# A nanobody interface on a putative Se/S carrier domain

The surface covered by the binder lies where a loop of the target meets neighbouring strands and a helix, and it mixes hydrophobic side chains with charged ones. The target is a putative Se/S carrier protein-like domain-containing protein from Bacillota, possibly a single domain of it, and the binder is a nanobody of 116 residues. All structures and binding outcomes described here are computed predictions, not measurements.

Target sequence: MEEYGLTTFKSTQFALQGESILKEEKIIFKTIPTPREVSQSCGLALLFGIDDIEEVKNLIEEKRLNIDGLYKYTKENHRAKAEKIL

Starting nanobody: EVQLQASGGGLVQAGGSLRLSCAASRSLKFADRDGWYRQAPGKQRELVASITRDGTTNYPDSVKGRFAISRDNAENTVYLQMNSLKPEDTAVYYCNTTYLGDINFWGQGTQVTVSS

Computed backbone of the complex, before any changes:
Amino acid sequence: MEEYGLTTFKSTQFALQGESILKEEKIIFKTIPTPREVSQSCGLALLFGIDDIEEVKNLIEEKRLNIDGLYKYTKENHRAKAEKIL
Amino acid sequence: EVQLQASGGGLVQAGGSLRLSCAASRSLKFADRDGWYRQAPGKQRELVASITRDGTTNYPDSVKGRFAISRDNAENTVYLQMNSLKPEDTAVYYCNTTYLGDINFWGQGTQVTVSS
């Protein structure tokens, strides 16, 4: 079972800003197409390690990230599940 | 960024043993896999051991039964125990850690020299 943090965005512009912020904060991430398990927003999402969820949550609360949603994203045997945190 | 520091190399006679260490600057608990690679002069870098997050190990036939990879998450360190060393094991050994499926970090390497 693989567990991750996932942020989605309302626009590509917000996603690009998110990439810059996570890079500045030294958070390991990658940009992926928004998974089907998440409601449709922007087509780009940021995937990061489960251990960074609290740091990302703090960035959101400080309004440094403009997200559509923050999720715990779990993958097991080609199945995926997104549990909304914010 | 994950900084990886490999150490423990040196000169050893054939049949001897060495234990390599790879210290990480960040937790390895959520790394997808850790690995050891080696590169001899004029050759391509090749995998010699890997260990997944769940502890599954993999070795090529050239070292299977002689090398053992292990990980200490409390110390953020990955080890390679090398036994029954042969002159053909002479190489620079590199450690590697993979996050998020395909994001790789590499150490600088440690020289292992096995004399006859």
């Amino acid at each position: 079972m693989e567990e991750y943090g996932l942020t989605t965005f309302k626009s590509t512009q917000f996603a690009l800003q998110g990439e810059s912020i996570l890079k500045e904060e030294k958070i390991i991430f990658k940009t992926i197409p928004t998974p089907r398990e998440v409601s449709q927003s922007c087509g780009l999402a940021l995937l990061f390690g489960i251990d960074d969820i609290e740091e990302v949550k703090n960035l959101i609360e400080e309004k440094r990230l403009n997200i559509d949603g923050l999720y715990k994203y779990t993958k097991e045997n080609h199945r995926a599940k997104a549990e909304k945190i914010l | 960024e994950v900084q990886l520091q490999a150490s423990g190399g040196g000169l050893v006679q054939a049949g001897g043993s060495l234990r390599l260490s790879c210290a990480a600057s960040r937790s390895l608990k959520f790394a997808d896999r850790d690995g050891w690679y080696r590169q001899a002069p004029g050759k391509q870098r090749e995998l010699v051991a890997s260990i997944t997050r769940d502890g599954t190990t993999n070795y090529p036939d050239s070292v299977k039964g002689r090398f053992a990879i292990s990980r200490d998450n409390a110390e953020n360190t990955v080890y390679l125990q090398m036994n029954s060393l042969k002159p053909e094991d002479t190489a620079v050994y590199y450690c590697n850690t993979t996050y998020l499926g395909d994001i790789n970090f590499w150490g600088q390497g440690t020289q292992v020299t096995v004399s006859s």

Residues are numbered sequentially along each chain, not by an antibody scheme. In the starting design, the binder's CDR3 lies across the target's Ile28 and Lys30, while CDR1 reaches Ile28 and Asp51. Each mutant is made from, and compared with, the best design so far, called the parent.

## CDR3 across the target's loop and strands

The replacement p.Tyr99Trp alters a CDR3 residue that packs against the target's Ile28. Predicted binding goes up, and the mutant becomes the parent. Trp99 rests on the same isoleucine, and the binder's Arg26 gains a salt bridge to the target's Asp51. The larger indole ring probably covers the hydrophobic side chain more fully.

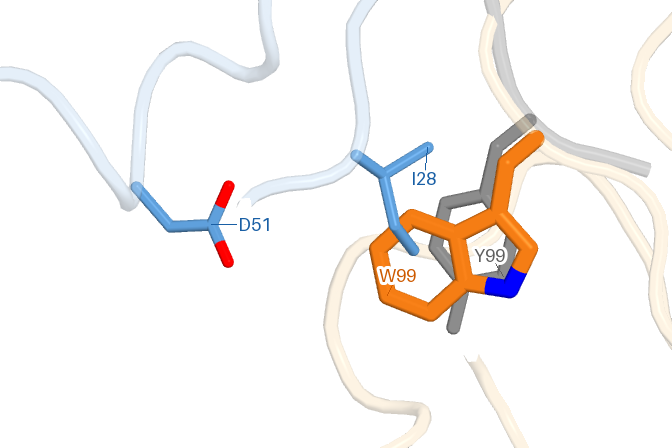
The p.Tyr99Trp replacement beside the target's Ile28 and Asp51, with the old side chain in gray, the new one in orange and target residues in blue. Dashes in these pictures mark polar contacts in a single prediction; a bond that most other predictions lack is treated as absent in the text.

In p.Leu100Thr/p.Ile103His, the binder's leucine starts out against the target's Tyr4, Ile28, Phe29, Lys30 and Phe48, with a backbone hydrogen bond to Lys30, whereas its isoleucine only grazes residues 28 to 30. This mutant is expected to bind far less tightly and is discarded. No reliable pose emerges, so its contacts cannot be read. A short, polar threonine may be a poor substitute in so hydrophobic a site, although the histidine could also contribute.

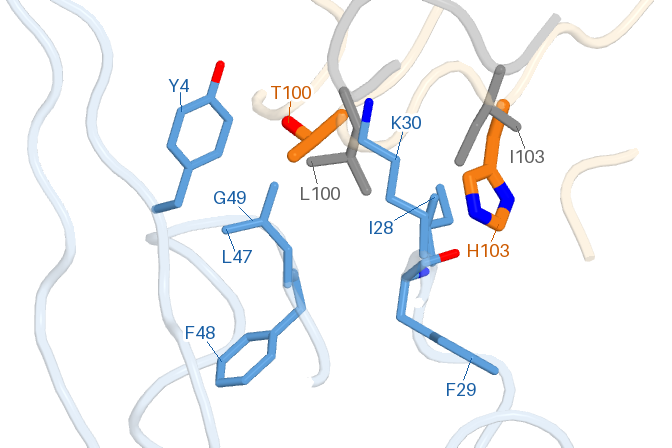
The p.Leu100Thr/p.Ile103His mutant laid onto the parent's pose, near the target's Tyr4, Ile28, Phe29, Lys30 and Phe48.

The pair p.Leu100Ile/p.Ile103Val changes the same two residues, with the same starting contacts, to other aliphatic side chains. If it is introduced, binding is predicted to weaken greatly, so the parent stays. Again the binder cannot be placed with confidence. Hydrophobicity alone is evidently insufficient: isoleucine, like threonine, branches next to the backbone and may not fit where leucine does, though position 100 has not changed alone.

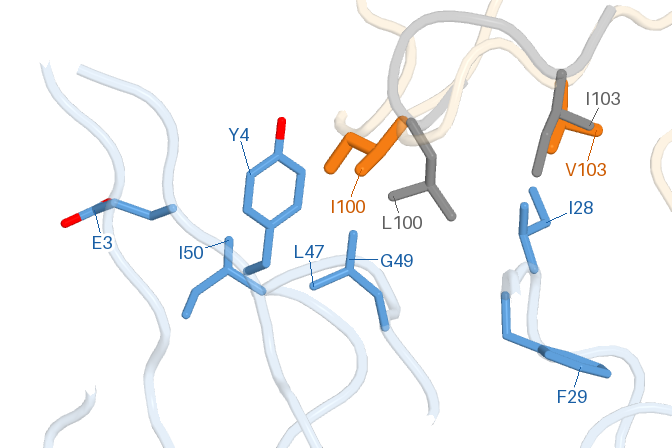
The p.Leu100Ile/p.Ile103Val mutant superimposed on the parent's pose, near the target's Tyr4, Ile28, Phe29 and Leu47.

## CDR1 and the flanks of CDR3

The mutant p.Phe30Ser/p.Phe105Val replaces two binder rings, the first lying against the target's Ile50 and Asp51 and the second against Ile28. Modelled binding goes down, and neither replacement is kept. Ser30 merely brushes the target's Gly49 and Asp52, and Val105 makes no lasting contact. The binder's Val2 now meets Ile28, while its Arg26 packs against the target's Lys26 but loses salt bridges to Asp51 and Asp52. Lost packing and lost charge pairing could both account for the decline.

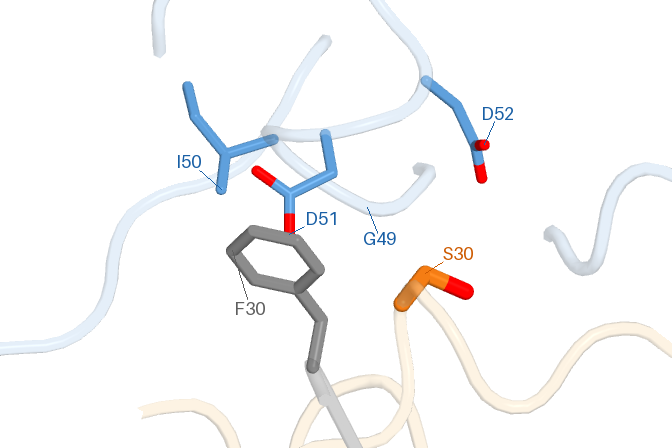
The p.Phe30Ser replacement beside the target's Gly49, Ile50, Asp51 and Asp52.

In p.Phe30Gly/p.Gly101Lys, the binder gives up that same ring against Ile50 and Asp51 and adds a side chain at a CDR3 position with no stable target contact. The mutant is expected to bind more tightly and becomes the parent. Lys101 forms a salt bridge with the target's Glu2, while Gly30 scarcely reaches Asp51. The binder's Arg53 takes over the salt bridge to Asp51 from Arg26, which also leaves Ile28, and Ile103 settles against the target's Lys30. The new charge pair is a plausible source of the gain, but it is not isolated. The ring at position 30 is at least dispensable in this setting.

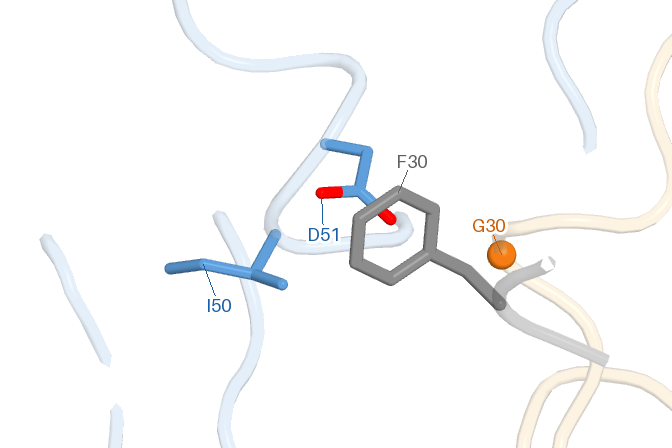
The p.Phe30Gly replacement beside the target's Ile50 and Asp51.

The pair p.Asp102Gln/p.Phe105Val acts on the binder's salt bridge to the target's Lys30 and its ring against Ile28. With these replacements, binding is predicted to weaken sharply, and the parent is retained. Gln102 offers Lys30 only a neutral hydrogen bond, and Val105 again has no steady partner, although the binder's Val2 reaches Ile28. The missing negative charge and the short reach of valine are both likely costs.

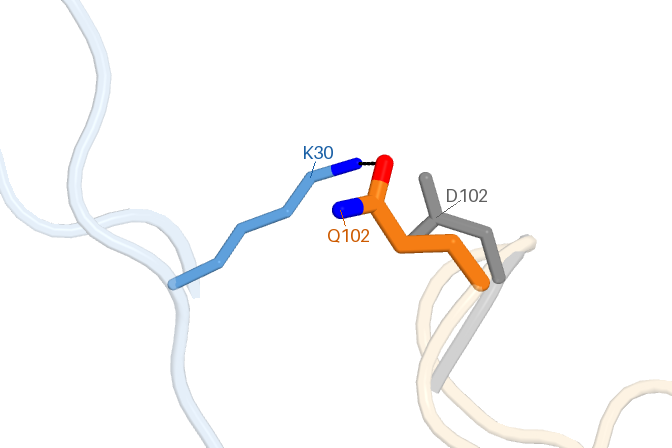
The p.Asp102Gln replacement facing the target's Lys30.

## The surface around Ile28

In p.Ile103Val/p.Phe105Ile, the original binder residues lie against the target's Lys30 and Ile28, respectively. Computed binding goes up, making this mutant the parent. Val103 touches both Ile28 and Lys30, and Ile105 keeps the contact with Ile28 that valine could not. The binder's N-terminus also joins the interface: Glu1 forms a backbone-to-backbone hydrogen bond with the target's Lys23, and Val2 packs against Lys26 and Ile28. The smaller side chains may let this edge of the nanobody sit closer. Since valine is accommodated at 103 here, the earlier loss with p.Leu100Ile/p.Ile103Val more probably stems from position 100.

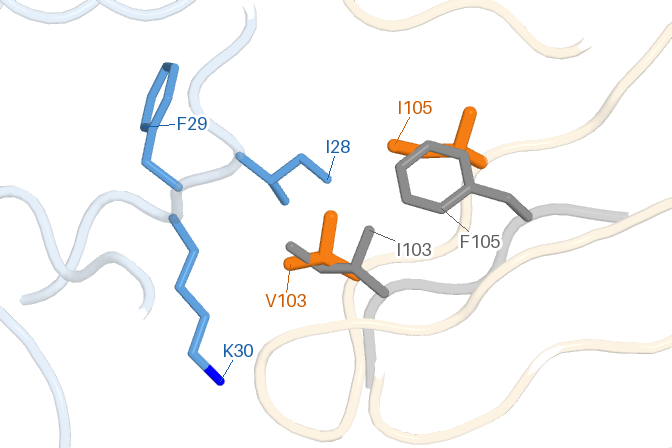
The p.Ile103Val/p.Phe105Ile replacements beside the target's Ile28, Phe29 and Lys30.

The mutant p.Trp99Tyr/p.Ile105Phe restores the starting residues at two binder positions that both contact the target's Ile28. It is expected to bind much less tightly and is set aside. Both rings still reach Ile28, but the binder's Glu1 loses its bond to the target's Lys23, and its Val2 and Ser25 leave Lys26. How these residues cover Ile28 seems to matter, perhaps because it sets the position of the N-terminal edge.

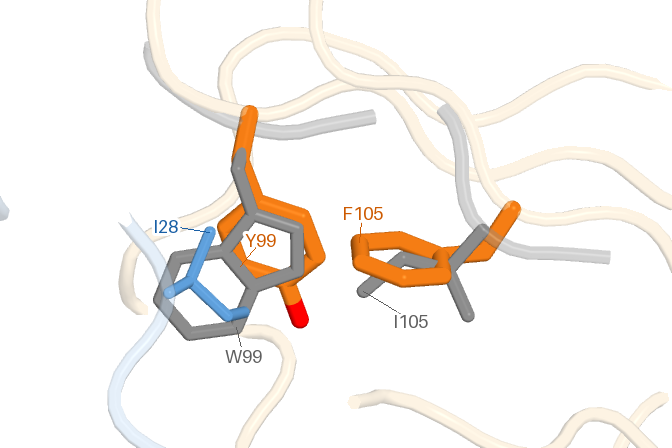
The p.Trp99Tyr/p.Ile105Phe replacements around the target's Ile28.

With p.Lys101Gly/p.Val103Ile, the binder exchanges the lysine that packs and pairs with the target's Glu2 and the valine that touches Ile28 and Lys30. If both changes are made, modelled binding weakens, so the parent stands. Gly101 has no stable contact, whereas Ile103 keeps the valine's partners. The lost salt bridge is the simplest explanation, although the larger residue at 103 may add to it.

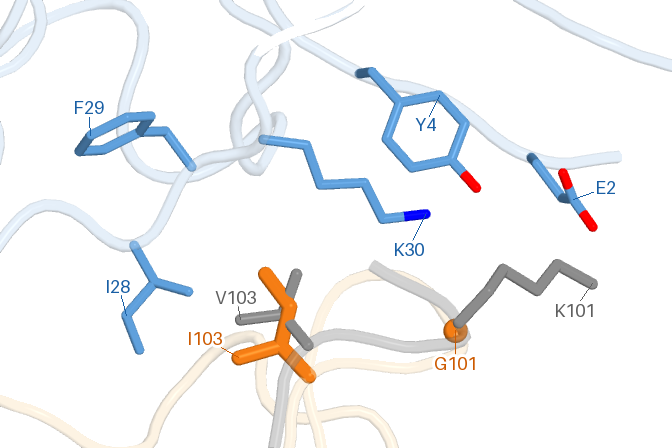
The p.Lys101Gly/p.Val103Ile replacements near the target's Glu2, Tyr4, Ile28 and Lys30.

The pair p.Arg26Lys/p.Val103Ile combines the same change at the valine against Ile28 and Lys30 with one in CDR1. There, the binder's Arg26 packs against the target's Lys26, hydrogen-bonds to its backbone and forms a salt bridge with Asp52. Predicted binding falls steeply, and the mutant is dropped. The new lysine keeps these interactions and adds Ile28, and Ile103 keeps its partners, yet the binder's Glu1, Val2 and Ser25 lose their hold on the target's Lys23 and Lys26. The cost may therefore be indirect, and it cannot be assigned to either replacement.

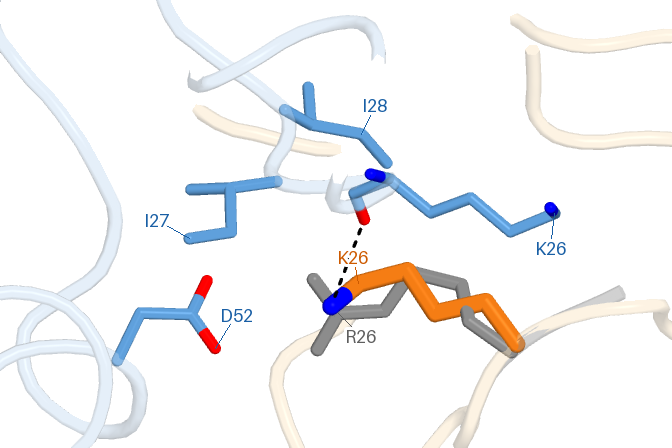
The p.Arg26Lys replacement beside the target's Lys26, Ile27, Ile28 and Asp52.

The single replacement p.Trp99Phe alters the binder's indole against the target's Ile28. With it, the binder is expected to bind less tightly, and tryptophan is retained. Phe99 still meets Ile28, so the contacts alone do not explain the difference. Because both phenylalanine and tyrosine rank below tryptophan, ring size is a likelier cause than the tyrosine hydroxyl.

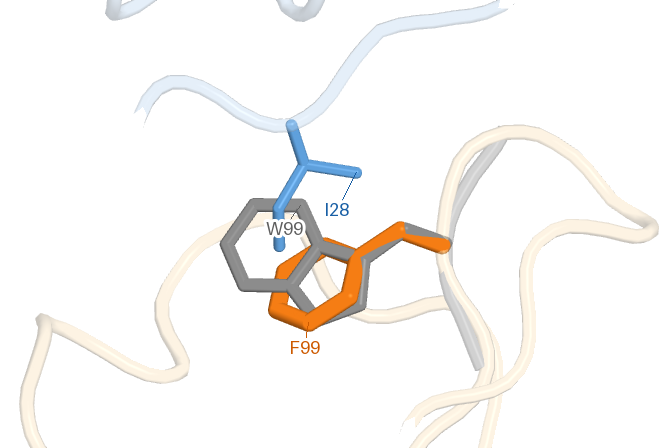
The p.Trp99Phe replacement against the target's Ile28.

The replacement p.Val103Pro changes only the binder residue lying between the target's Ile28 and Lys30. If it is introduced, binding is predicted to weaken greatly, and the parent is unchanged. No dependable pose is obtained. Proline is close to valine in size, but it restricts the backbone and lacks an amide hydrogen, which may distort CDR3.

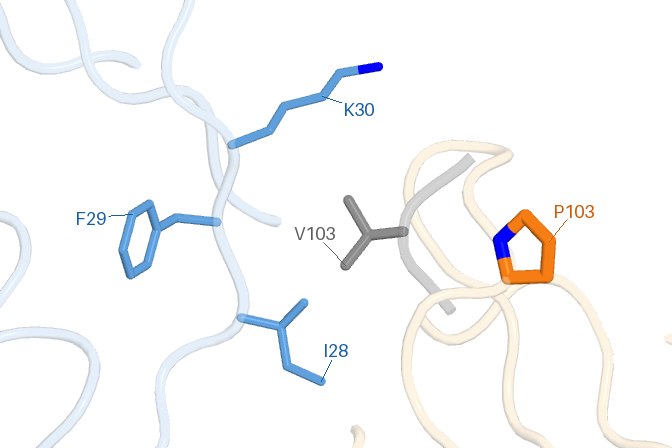
The p.Val103Pro mutant laid onto the parent's pose, near the target's Ile28, Phe29 and Lys30.

In p.Arg26Lys/p.Ile105Phe, the binder's arginine starts out engaged with the target's Lys26 and Asp52, and its isoleucine with Ile28. Computed binding goes down, and neither replacement is carried forward. The new lysine keeps the hydrogen bond to the target backbone but lies against Ile28, without the salt bridge or the packing on Lys26. Phe105 also touches Ile28, and the binder's Glu1, Val2 and Ser25 again let go of Lys23 and Lys26. Both mutants with lysine at 26 suggest that charge alone may not reproduce arginine's role, though neither isolates it.

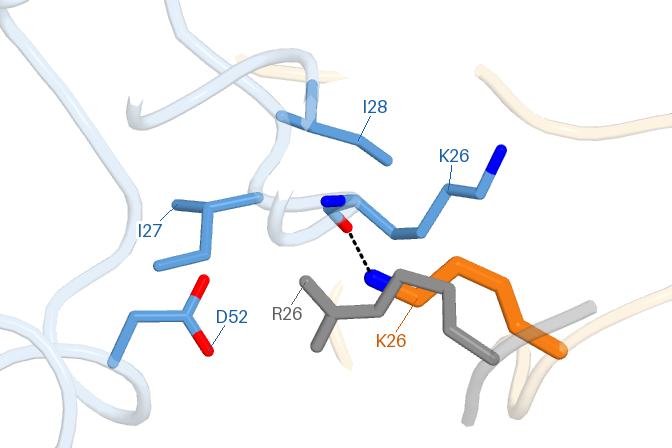
The p.Arg26Lys replacement near the target's Lys26, Ile28 and Asp52.

## The centre of the patch and its charged rim

The replacement p.Asp102Pro acts on the binder's salt bridge to the target's Lys30. The mutant is expected to bind far less tightly and is discarded. Its position on the target is too uncertain for contacts to be assigned. Proline removes the charge and constrains the loop, and either effect could be responsible.

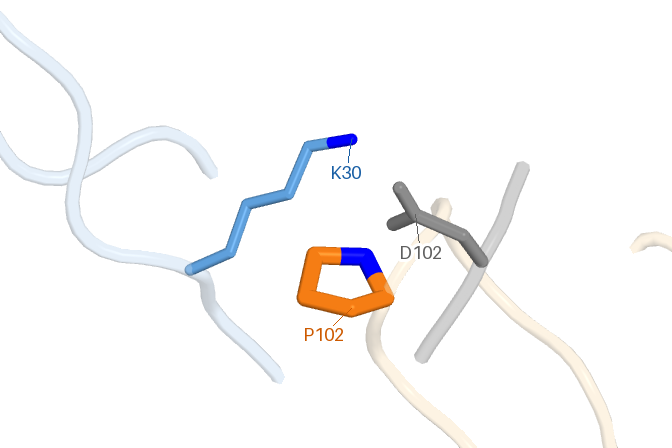
The p.Asp102Pro mutant superimposed on the parent's pose, beside the target's Lys30.

The pair p.Asp102Trp/p.Ile105Phe places aromatic residues where the binder pairs with the target's Lys30 and packs against Ile28. With these changes, modelled binding weakens greatly, so the parent stays. Trp102 hardly touches Lys30. Phe105 retains Ile28, but the N-terminal contacts with the target's Lys23 and Lys26 are lost, as is that of Ser25. Glutamine, proline and tryptophan at 102 all lack a negative charge, and all accompany large predicted losses, which points to the value of the salt bridge.

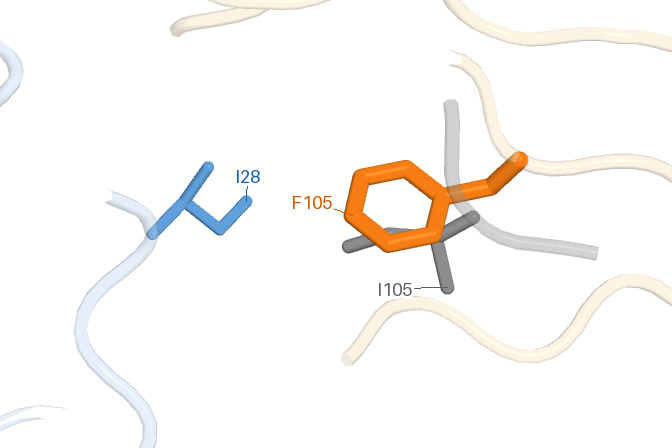
The p.Ile105Phe replacement against the target's Ile28.

In p.Trp99Tyr/p.Val103Ile, both original binder residues touch the target's Ile28, and the valine also touches Lys30. Predicted binding drops sharply, and the mutant is not kept. The new side chains have the same partners, but the binder's Glu1, Val2 and Ser25 once more detach from the target's Lys23 and Lys26. These contacts survive p.Val103Ile when it accompanies p.Lys101Gly, so their loss here may depend on tyrosine or on the combination.

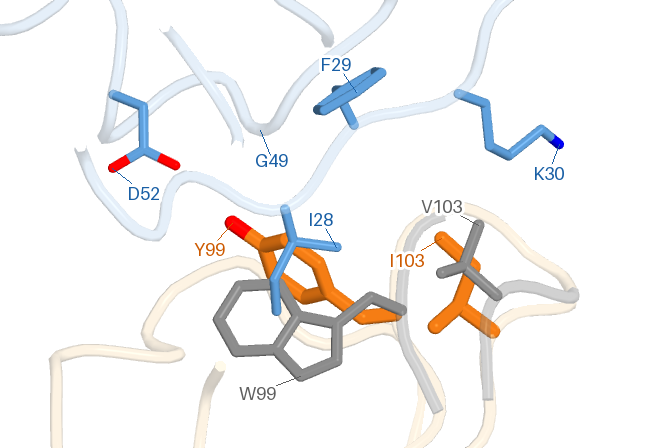
The p.Trp99Tyr/p.Val103Ile replacements near the target's Ile28, Phe29 and Lys30.

The replacement p.Arg26Ser shortens the binder side chain that reaches the target's Asp52 and both the backbone and side of Lys26. The binder is then expected to bind much less tightly, and arginine is retained. Ser26 still rests against Lys26, but the hydrogen bond and salt bridge are gone, and the neighbouring Ser25 loses its contact too. This single change suggests that arginine's reach and charged tip help secure CDR1.

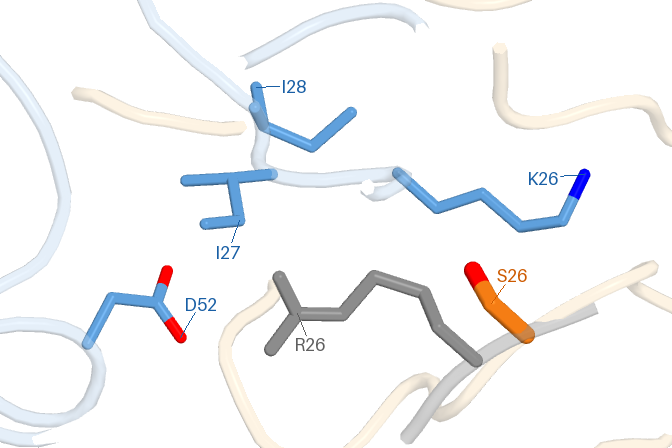
The p.Arg26Ser replacement beside the target's Lys26, Ile27, Ile28 and Asp52.

The replacement p.Leu100Arg alters the binder residue seated among the target's Tyr4, Ile28, Phe29, Lys30 and Phe48. If it is introduced, binding is predicted to weaken greatly, and the parent stands. No credible pose is found. A long, positive side chain probably suits neither the hydrophobic site nor the adjacent Lys30. Taken with threonine and isoleucine, it suggests that both the shape and the nonpolar character of leucine matter.

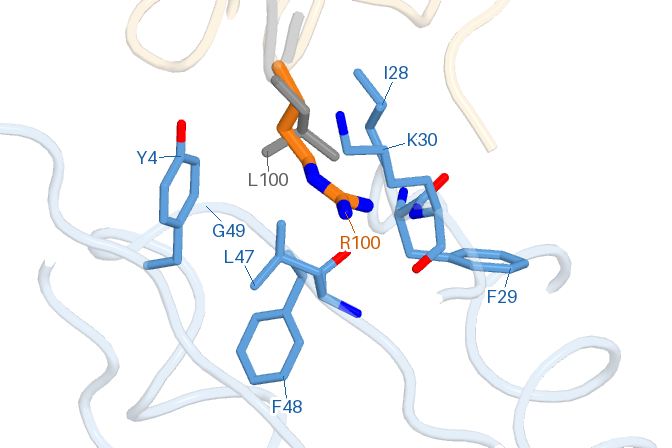
The p.Leu100Arg mutant laid onto the parent's pose, near the target's Tyr4, Ile28, Phe29, Lys30 and Phe48.

## What the target wants from a binder

The best design overall carries p.Phe30Gly/p.Tyr99Trp/p.Gly101Lys/p.Ile103Val/p.Phe105Ile. It is predicted to bind far better than the starting nanobody, and its interface is modelled with confidence.

Final nanobody: EVQLQASGGGLVQAGGSLRLSCAASRSLKGADRDGWYRQAPGKQRELVASITRDGTTNYPDSVKGRFAISRDNAENTVYLQMNSLKPEDTAVYYCNTTWLKDVNIWGQGTQVTVSS

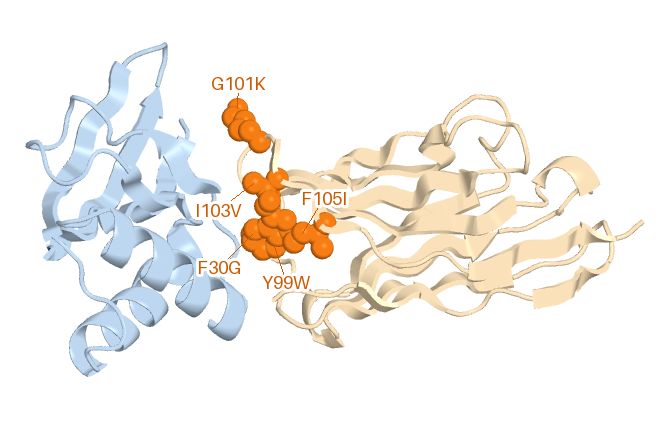
The whole final complex, with the target in pale blue, the binder in pale orange and the side chains that differ from the start as orange spheres.

The predictions favor a hydrophobic centre built on the binder's Leu100, which sits against the target's Tyr4, Phe48 and residues 28 to 30 and hydrogen-bonds through its backbone to Lys30. Around the target's Ile28, they favor a large indole at binder position 99 and the compact pairing of Val103 and Ile105. This arrangement accompanies contacts from the binder's Glu1, Val2 and Ser25 to the target's Lys23 and Lys26.

At the rim, the predictions favor complementary charges: the binder's Asp102 against the target's Lys30, Lys101 against Glu2, and Arg26 against Asp52 and the backbone of Lys26. Binder position 30 can do without a side chain, at least alongside Lys101.

They disfavor polar, charged or beta-branched residues at binder position 100, smaller rings at 99, loss of the acid at 102, proline at 102 or 103, and shortening of Arg26. Valine or phenylalanine at 105, lysine at 26 and a return to isoleucine at 103 also appear less suitable, although that evidence comes only from paired replacements.